# Side-chain changes in a minibinder for TsaE

The target is TsaE, a tRNA threonylcarbamoyladenosine biosynthesis protein from Gammaproteobacteria.

Target sequence: MPATLELTLDTPESQMDFGAHLARALKPPCVIFLEGDLGTGKTTLTRGILRGLGHSGVVRSPTYTLVEPYALNDLELYHFDLYRLGDPEELDYLGPRDLLGKAAVWVIEWPERGAGFLPKPDLRIQLVHLDVGRRLTLNALSPSGQTLLADVISVSDVSAQHLRADT

Starting binder, the first reference: GVDEYEAEFKRLLADHDYDGLKRLIAEFARYAARIGLDLVAYSASAAHEDLVDDLAEGDDLDDIEEDAREEMEERFNEAREKLAQ

This is the structural model for those sequences.
Amino acid sequence: MPATLELTLDTPESQMDFGAHLARALKPPCVIFLEGDLGTGKTTLTRGILRGLGHSGVVRSPTYTLVEPYALNDLELYHFDLYRLGDPEELDYLGPRDLLGKAAVWVIEWPERGAGFLPKPDLRIQLVHLDVGRRLTLNALSPSGQTLLADVISVSDVSAQHLRADT
Amino acid sequence: GVDEYEAEFKRLLADHDYDGLKRLIAEFARYAARIGLDLVAYSASAAHEDLVDDLAEGDDLDDIEEDAREEMEERFNEAREKLAQ
């Protein structure tokens, strides 16, 4: 049964803080789909995740290169931006065979552009604009995704203004 | 056009008008989308988000300005190249 978590984040700072909170619960392997229009903070959330995993350097969406790898202490994270993807088969060259079977975290912006060529997601995060801030809806799509959401919910964070769990 | 957006960008940057910069980059992204330059529009929207995030994190303002300049110079150049075709 999928579980759902909804929250509203008023500022880019709160969105980065939630990313760092989510990062504390991450255990590889984990595939995260980020769905939302331009400007809903998909990269802001990814930046927060990477900060929470100990990355201190620049984080930009890999719009032209499609994927950016991050080697962190205890895991690898791959940040994808599929906005410009024309042929989904291009993913066979960019989701390199060396990554198959590895315990890694995949964070994928615009996953619909790669439909049919991506691994199954554990977590889908939908981001929408509000008059002030963003609404994030997290849907667990696997047992490990459900565990992840349960862990996120069990530790409330001041940056997460409203938490709602649905199983 | 593109040249007018770039002139205003440079003026706002020289004035250290960060609210104006955020607004102008977003306006340019919408302009690029209206004239069919979808990748330029997307990349300008990404530059806008980067500026917003950098300011929110309280990064060094000189570094923020240089990053914004570099990103947006590429977007203005790409737009001019596409329109010349």

All structures and binding effects here come from computation rather than experiment.

## Helix 3 beside target Thr44 and Arg47

The first mutant combines p.Glu49Gly and p.Asp53Glu. Both original binder residues hydrogen-bond to target Thr44, and Asp53 also forms a salt bridge with target Arg47. The pair is predicted to be strongly affinity-reducing. No reliable bound structure emerges, though glycine may both forfeit a hydrogen bond and loosen the helix.

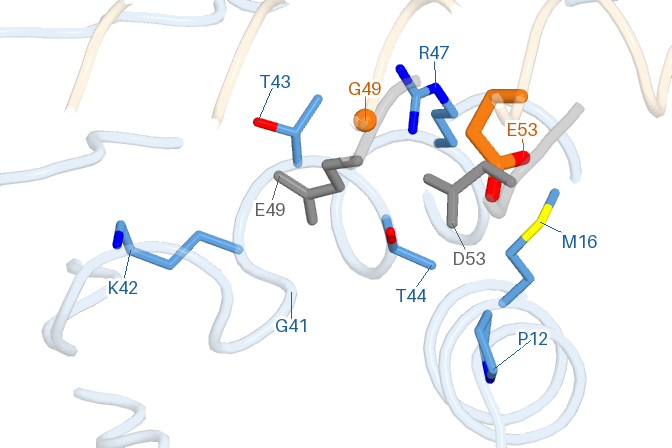
Changes p.Glu49Gly and p.Asp53Glu, with old side chains gray, new ones orange, and target residues, including Thr44 and Arg47, blue. Throughout, dashed lines are the polar contacts of just the one model drawn; the discussion ignores those that don't recur across predictions.

Next, p.Asp53Ile comes with p.Glu57Lys, which replaces a glutamate that lies against target Met16 and pairs with target Arg51. Following these changes, predicted binding is reduced. The binder's placement is uncertain, but removing acids and adding a positive charge near arginines is plausibly unfavorable.

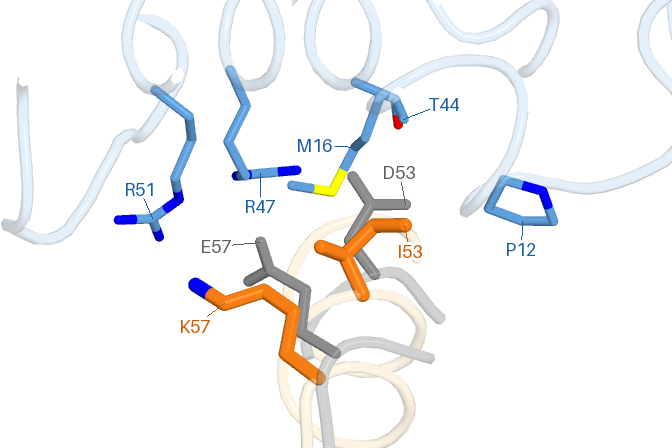
Changes p.Asp53Ile and p.Glu57Lys near target Met16, Thr44, Arg47 and Arg51.

On its own, p.Asp53Glu lengthens the acid facing target Thr44 and Arg47 by one carbon. Introduced into this binder, it is a setback for modelled binding. There is no dependable geometry to inspect, but the loss is milder than in the first mutant, suggesting that Gly49 carries its own cost.

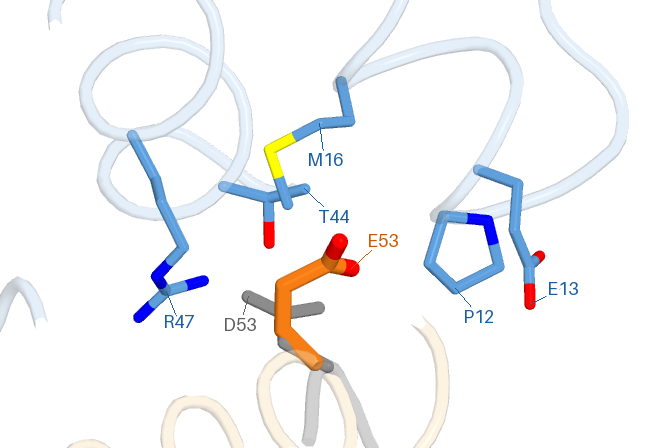
Change p.Asp53Glu beside target Met16, Thr44 and Arg47.

## Along helix 3 to the target's aromatic patch

The changes p.Leu39Ile and p.Glu57Asp alter a leucine resting on target Tyr64 and Tyr83, and the partner of target Arg51. Together they are computed to lower affinity. Altered branching or shorter reach could be responsible, but the complex is too uncertain to tell.

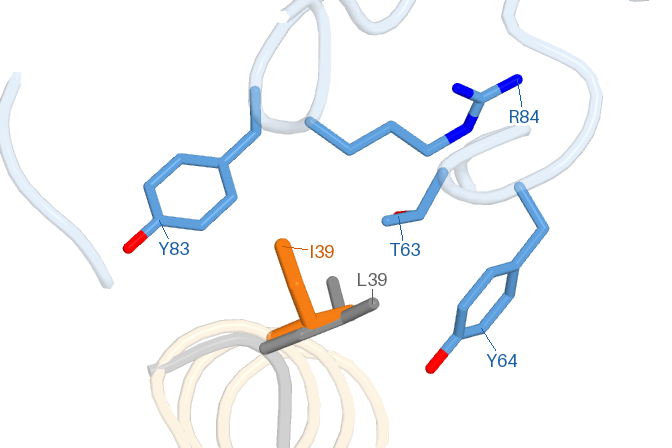
Change p.Leu39Ile near target Tyr64, Tyr83 and Arg84.

With p.Glu49His, a ring replaces the glutamate that hydrogen-bonds to target Thr44. Following this change, predicted binding falls sharply. Histidine's contacts cannot be assigned, but this result and the glycine mutant both suggest that the starting binder benefits from a flexible acid here.

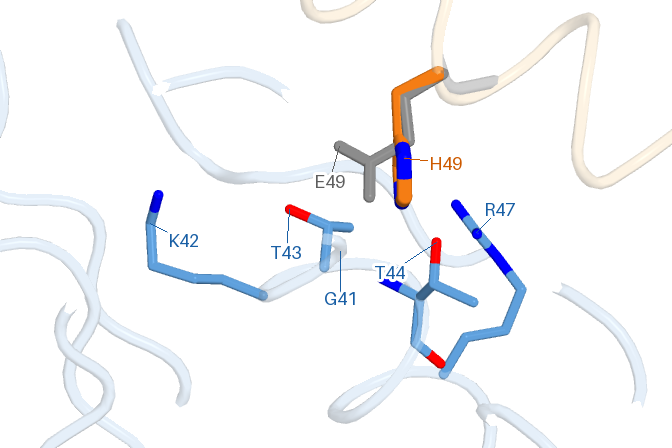
Change p.Glu49His, laid onto the reference pose, near target Gly41, Thr44 and Arg47.

The next mutant carries p.Tyr42Trp and p.Ala56Tyr. Binder Tyr42 nestles among target Leu38, Thr63, Asp81, Tyr83 and Trp110, hydrogen-bonding to Asp81 and Trp110, while binder Ala56 touches target Glu13. The pair sets predicted binding back. No clear binding arrangement results, and either larger ring might crowd its site.

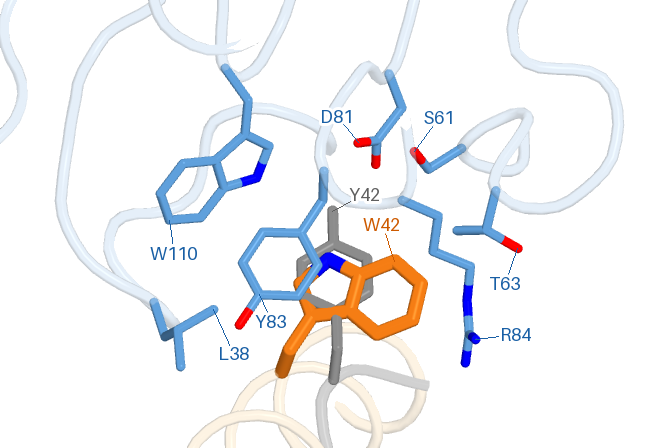
Change p.Tyr42Trp among target Leu38, Asp81, Tyr83 and Trp110.

At the same positions, p.Tyr42Glu and p.Ala56Leu replace the pocket tyrosine and the alanine beside target Glu13. The prediction is a large loss of affinity, again without a trustworthy structure. Trading a ring for a charge near target Asp81 is a likely cause, although Leu56 may contribute.

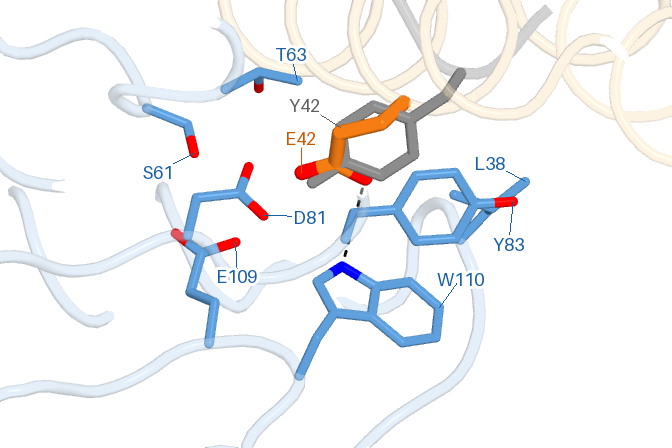
Change p.Tyr42Glu among target Leu38, Asp81, Tyr83 and Trp110.

## The loop and its flanking helices

Now p.Asp59Val alters a loop residue with no consistent target partner, and p.Asp67Met removes a helix 4 salt bridge to target Arg60. Following these changes, predicted binding is greatly enhanced, and this mutant becomes the reference. Met67 settles against target Val58, while binder Val59 makes no lasting contact in this model. Nonpolar packing may suit this surface, but neither change can take sole credit.

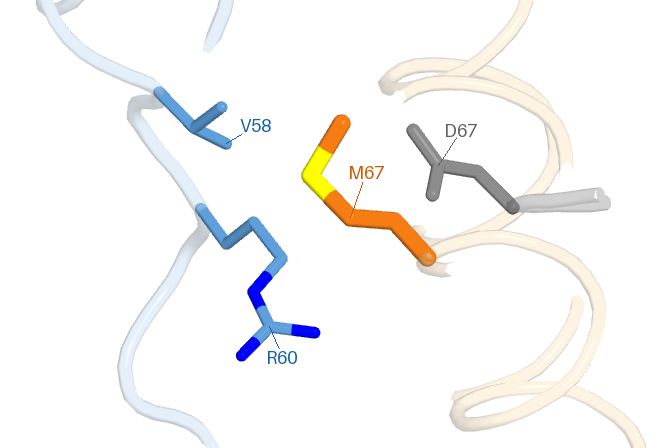
Change p.Asp67Met beside target Val58 and Arg60.

In this background, p.Asp53Glu replaces an aspartate that touches target Met16 and bonds with target Thr44 and Arg47. It is a major setback for computed binding. Glutamate keeps those partners, but binder Glu49 loses a hydrogen bond to the backbone of target Gly41. The extra length may nudge the helix, though the contacts hardly explain so large a loss.

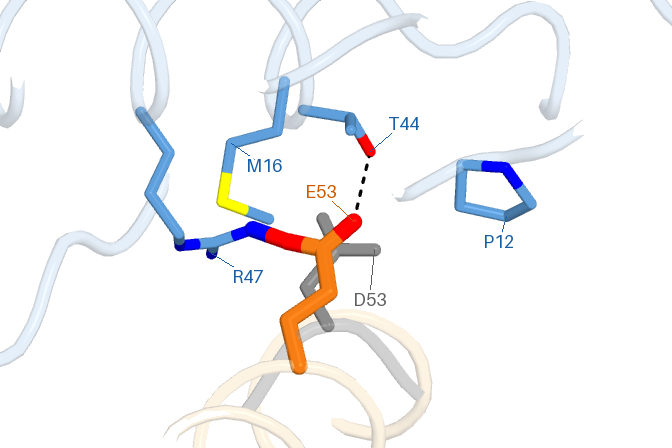
Change p.Asp53Glu with target Pro12, Met16, Thr44 and Arg47.

## Around target Tyr64

On helix 4, p.Arg75Val replaces an arginine that only grazes target Tyr64. The change is predicted to be strongly affinity-enhancing and joins the reference. Val75 sits against the ring, and binder Ser43 gains hydrogen bonds to target Thr63 and Arg84, the latter also engaging binder Leu39's backbone. A compact side chain probably allows better seating, outweighing the contacts lost by binder Leu39, Glu49 and Glu71 with target Tyr64, Gly41 and Arg60, respectively.

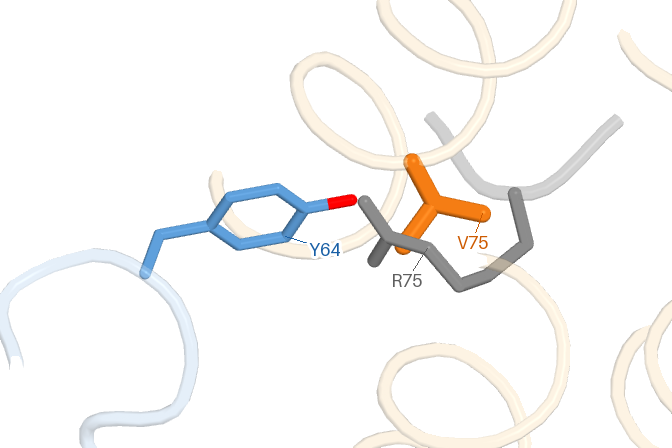
Change p.Arg75Val beside target Tyr64.

The pair p.Ser43Lys and p.Glu74Met changes that hydrogen-bonding serine and a glutamate, both touching target Tyr64. Afterward, modelled binding is much reduced. Lys43 merely leans on target Thr63, Met74 has no stable partner, and binder Asp50 loses its hydrogen bonds to target Ser61. Lysine may be too bulky, though its effect is not isolated, and new salt bridges to target Arg60 do not compensate.

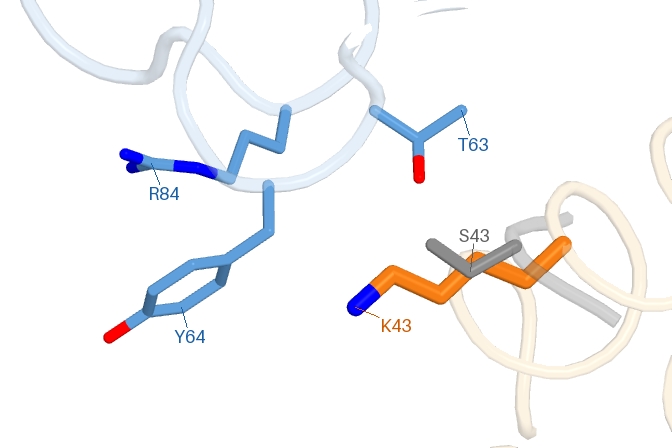
Change p.Ser43Lys near target Thr63, Tyr64 and Arg84.

Alone, p.Glu74Leu swaps the glutamate lying against target Tyr64 for a nonpolar residue. It is roughly neutral for predicted binding and is not kept. Leu74 preserves the packing, and its backbone hydrogen-bonds to the same tyrosine, suggesting that contact matters more than charge here.

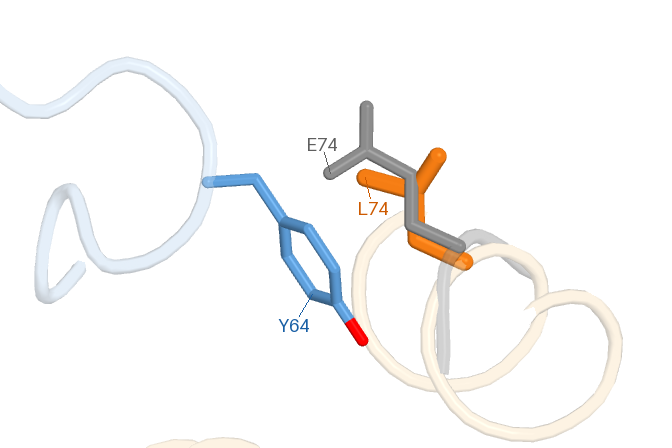
Change p.Glu74Leu beside target Tyr64.

## The binder's acids and the target's arginines

Here p.Glu74Leu, beside target Tyr64, is combined with p.Asp53Phe, which replaces the aspartate bonded to target Thr44 and Arg47. The pair is computed to be about affinity-neutral, so the reference stands. Leu74 still touches the tyrosine, and Phe53 spreads across target Pro12, Thr44 and Arg47, perhaps offsetting the missing polar bonds.

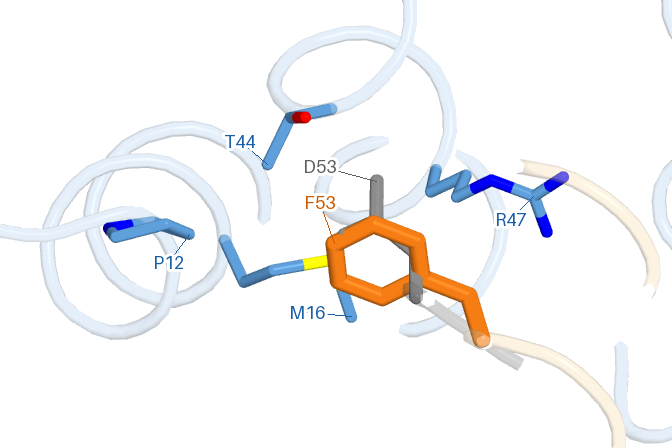
Change p.Asp53Phe with target Pro12, Met16, Thr44 and Arg47.

By itself, p.Asp53Phe removes the same bonds to target Thr44 and Arg47. Following this change, predicted binding weakens. The ring now touches only target Arg47, probably too little to replace the aspartate. The contacts do not explain why it fares better alongside Leu74.

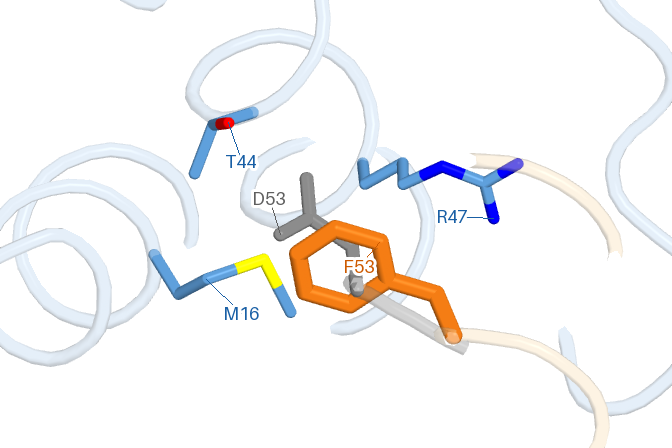
Change p.Asp53Phe near target Met16, Thr44 and Arg47.

The change p.Glu78Arg reverses the charge of a residue that hydrogen-bonds to target Tyr64 and pairs with target Arg84. In this binder, it is a severe setback for expected binding. Arg78 still lies against the tyrosine, but those polar bonds vanish, as do the hydrogen bonds from binder Leu39 and Ser43 to target Arg84. Repulsion between the arginines likely disrupts the network.

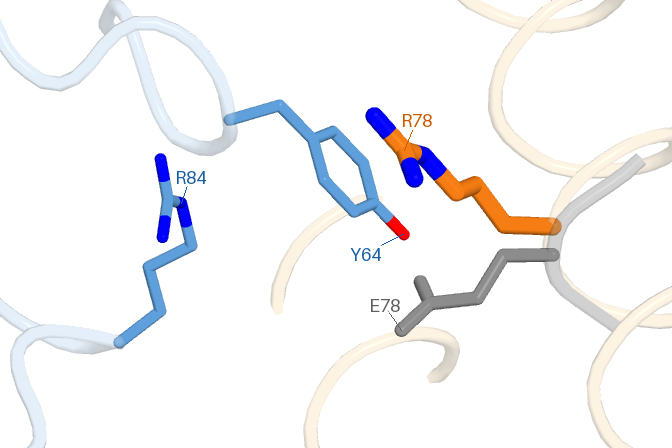
Change p.Glu78Arg beside target Tyr64 and Arg84.

With p.Asp50Ile, the binder exchanges an aspartate that pairs with target Arg47, touches target Arg60 and hydrogen-bonds to the backbone and side chain of target Ser61. Predicted affinity drops steeply. Ile50 retains only the Arg60 contact, and binder Asp54 loses its hold on target Val58 and Val59. This site appears to need a hydrogen-bond acceptor, which isoleucine's side chain lacks.

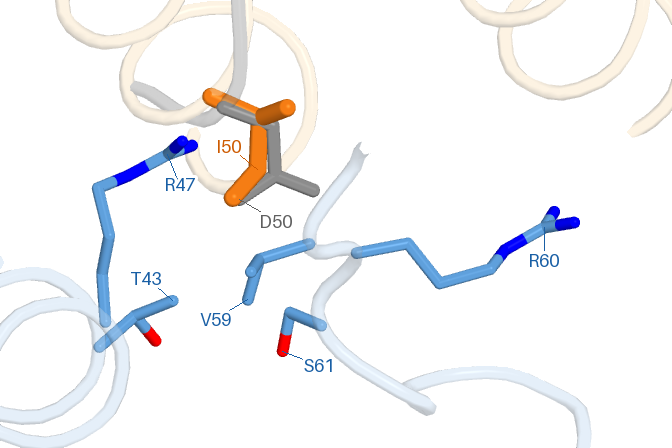
Change p.Asp50Ile near target Arg47, Arg60 and Ser61.

## The pocket at target Asp81 and Trp110

In this mutant, p.Tyr42Phe removes the hydroxyl bonded to target Asp81 and Trp110, while p.Asp63Asn neutralizes a residue that just brushes target Val58. Following these changes, predicted binding is greatly reduced. Phe42 keeps most of the packing without the hydrogen bonds, Asn63 remains peripheral, and binder Asp54 loses its bond to target Val59's backbone. The missing hydroxyl is the likelier cause, though neither change is tested alone.

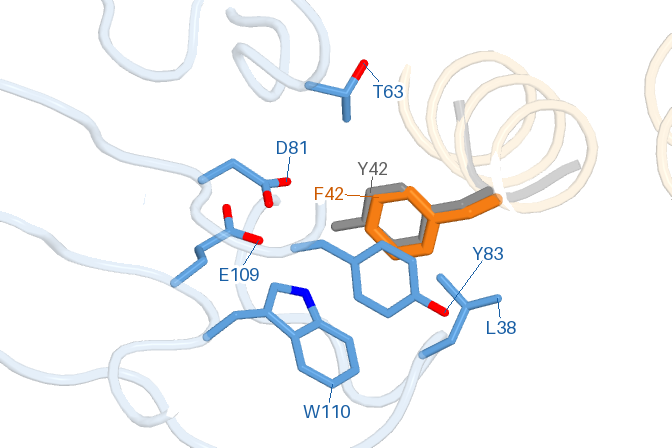
Change p.Tyr42Phe among target Leu38, Asp81, Tyr83 and Trp110.

## What TsaE wants from a binder

The best design carries p.Asp59Val, p.Asp67Met and p.Arg75Val, and is predicted to bind far better than the start, with a confidently modelled interface.

Final sequence: GVDEYEAEFKRLLADHDYDGLKRLIAEFARYAARIGLDLVAYSASAAHEDLVDDLAEGVDLDDIEEMAREEMEEVFNEAREKLAQ

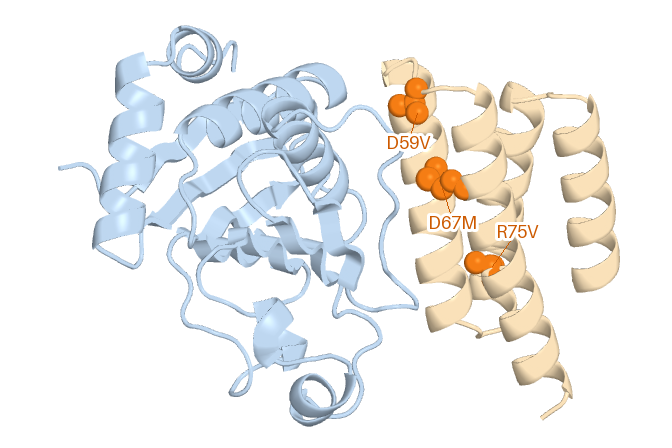
The final complex, with the target pale blue, the binder pale orange, and side chains that differ from the start as orange spheres.

The predictions favor tyrosine at binder position 42, with its ring in the pocket and its hydroxyl reaching target Asp81 and Trp110. They favor short acids at positions 50 and 53, which join binder Asp54 and Glu57 opposite target Arg47 and Arg51. Around target Tyr64 and Arg84, the preferred binder offers Leu39, a small polar Ser43, a compact nonpolar Val75 and an acidic Glu78, while position 74 accepts glutamate or leucine. Nonpolar residues at binder positions 59 and 67 are favored as a pair, and both touch target Val58 in the final model.

The same predictions argue against lengthening binder Asp53, making Asp50 nonpolar, or placing positive charges opposite the target's arginines. Replacing Glu49 is disfavored, at least in the starting binder, and phenylalanine at position 53 is tolerated only alongside Leu74. Every mutant lacking Tyr42 is also predicted to bind less well, though each carries a second change.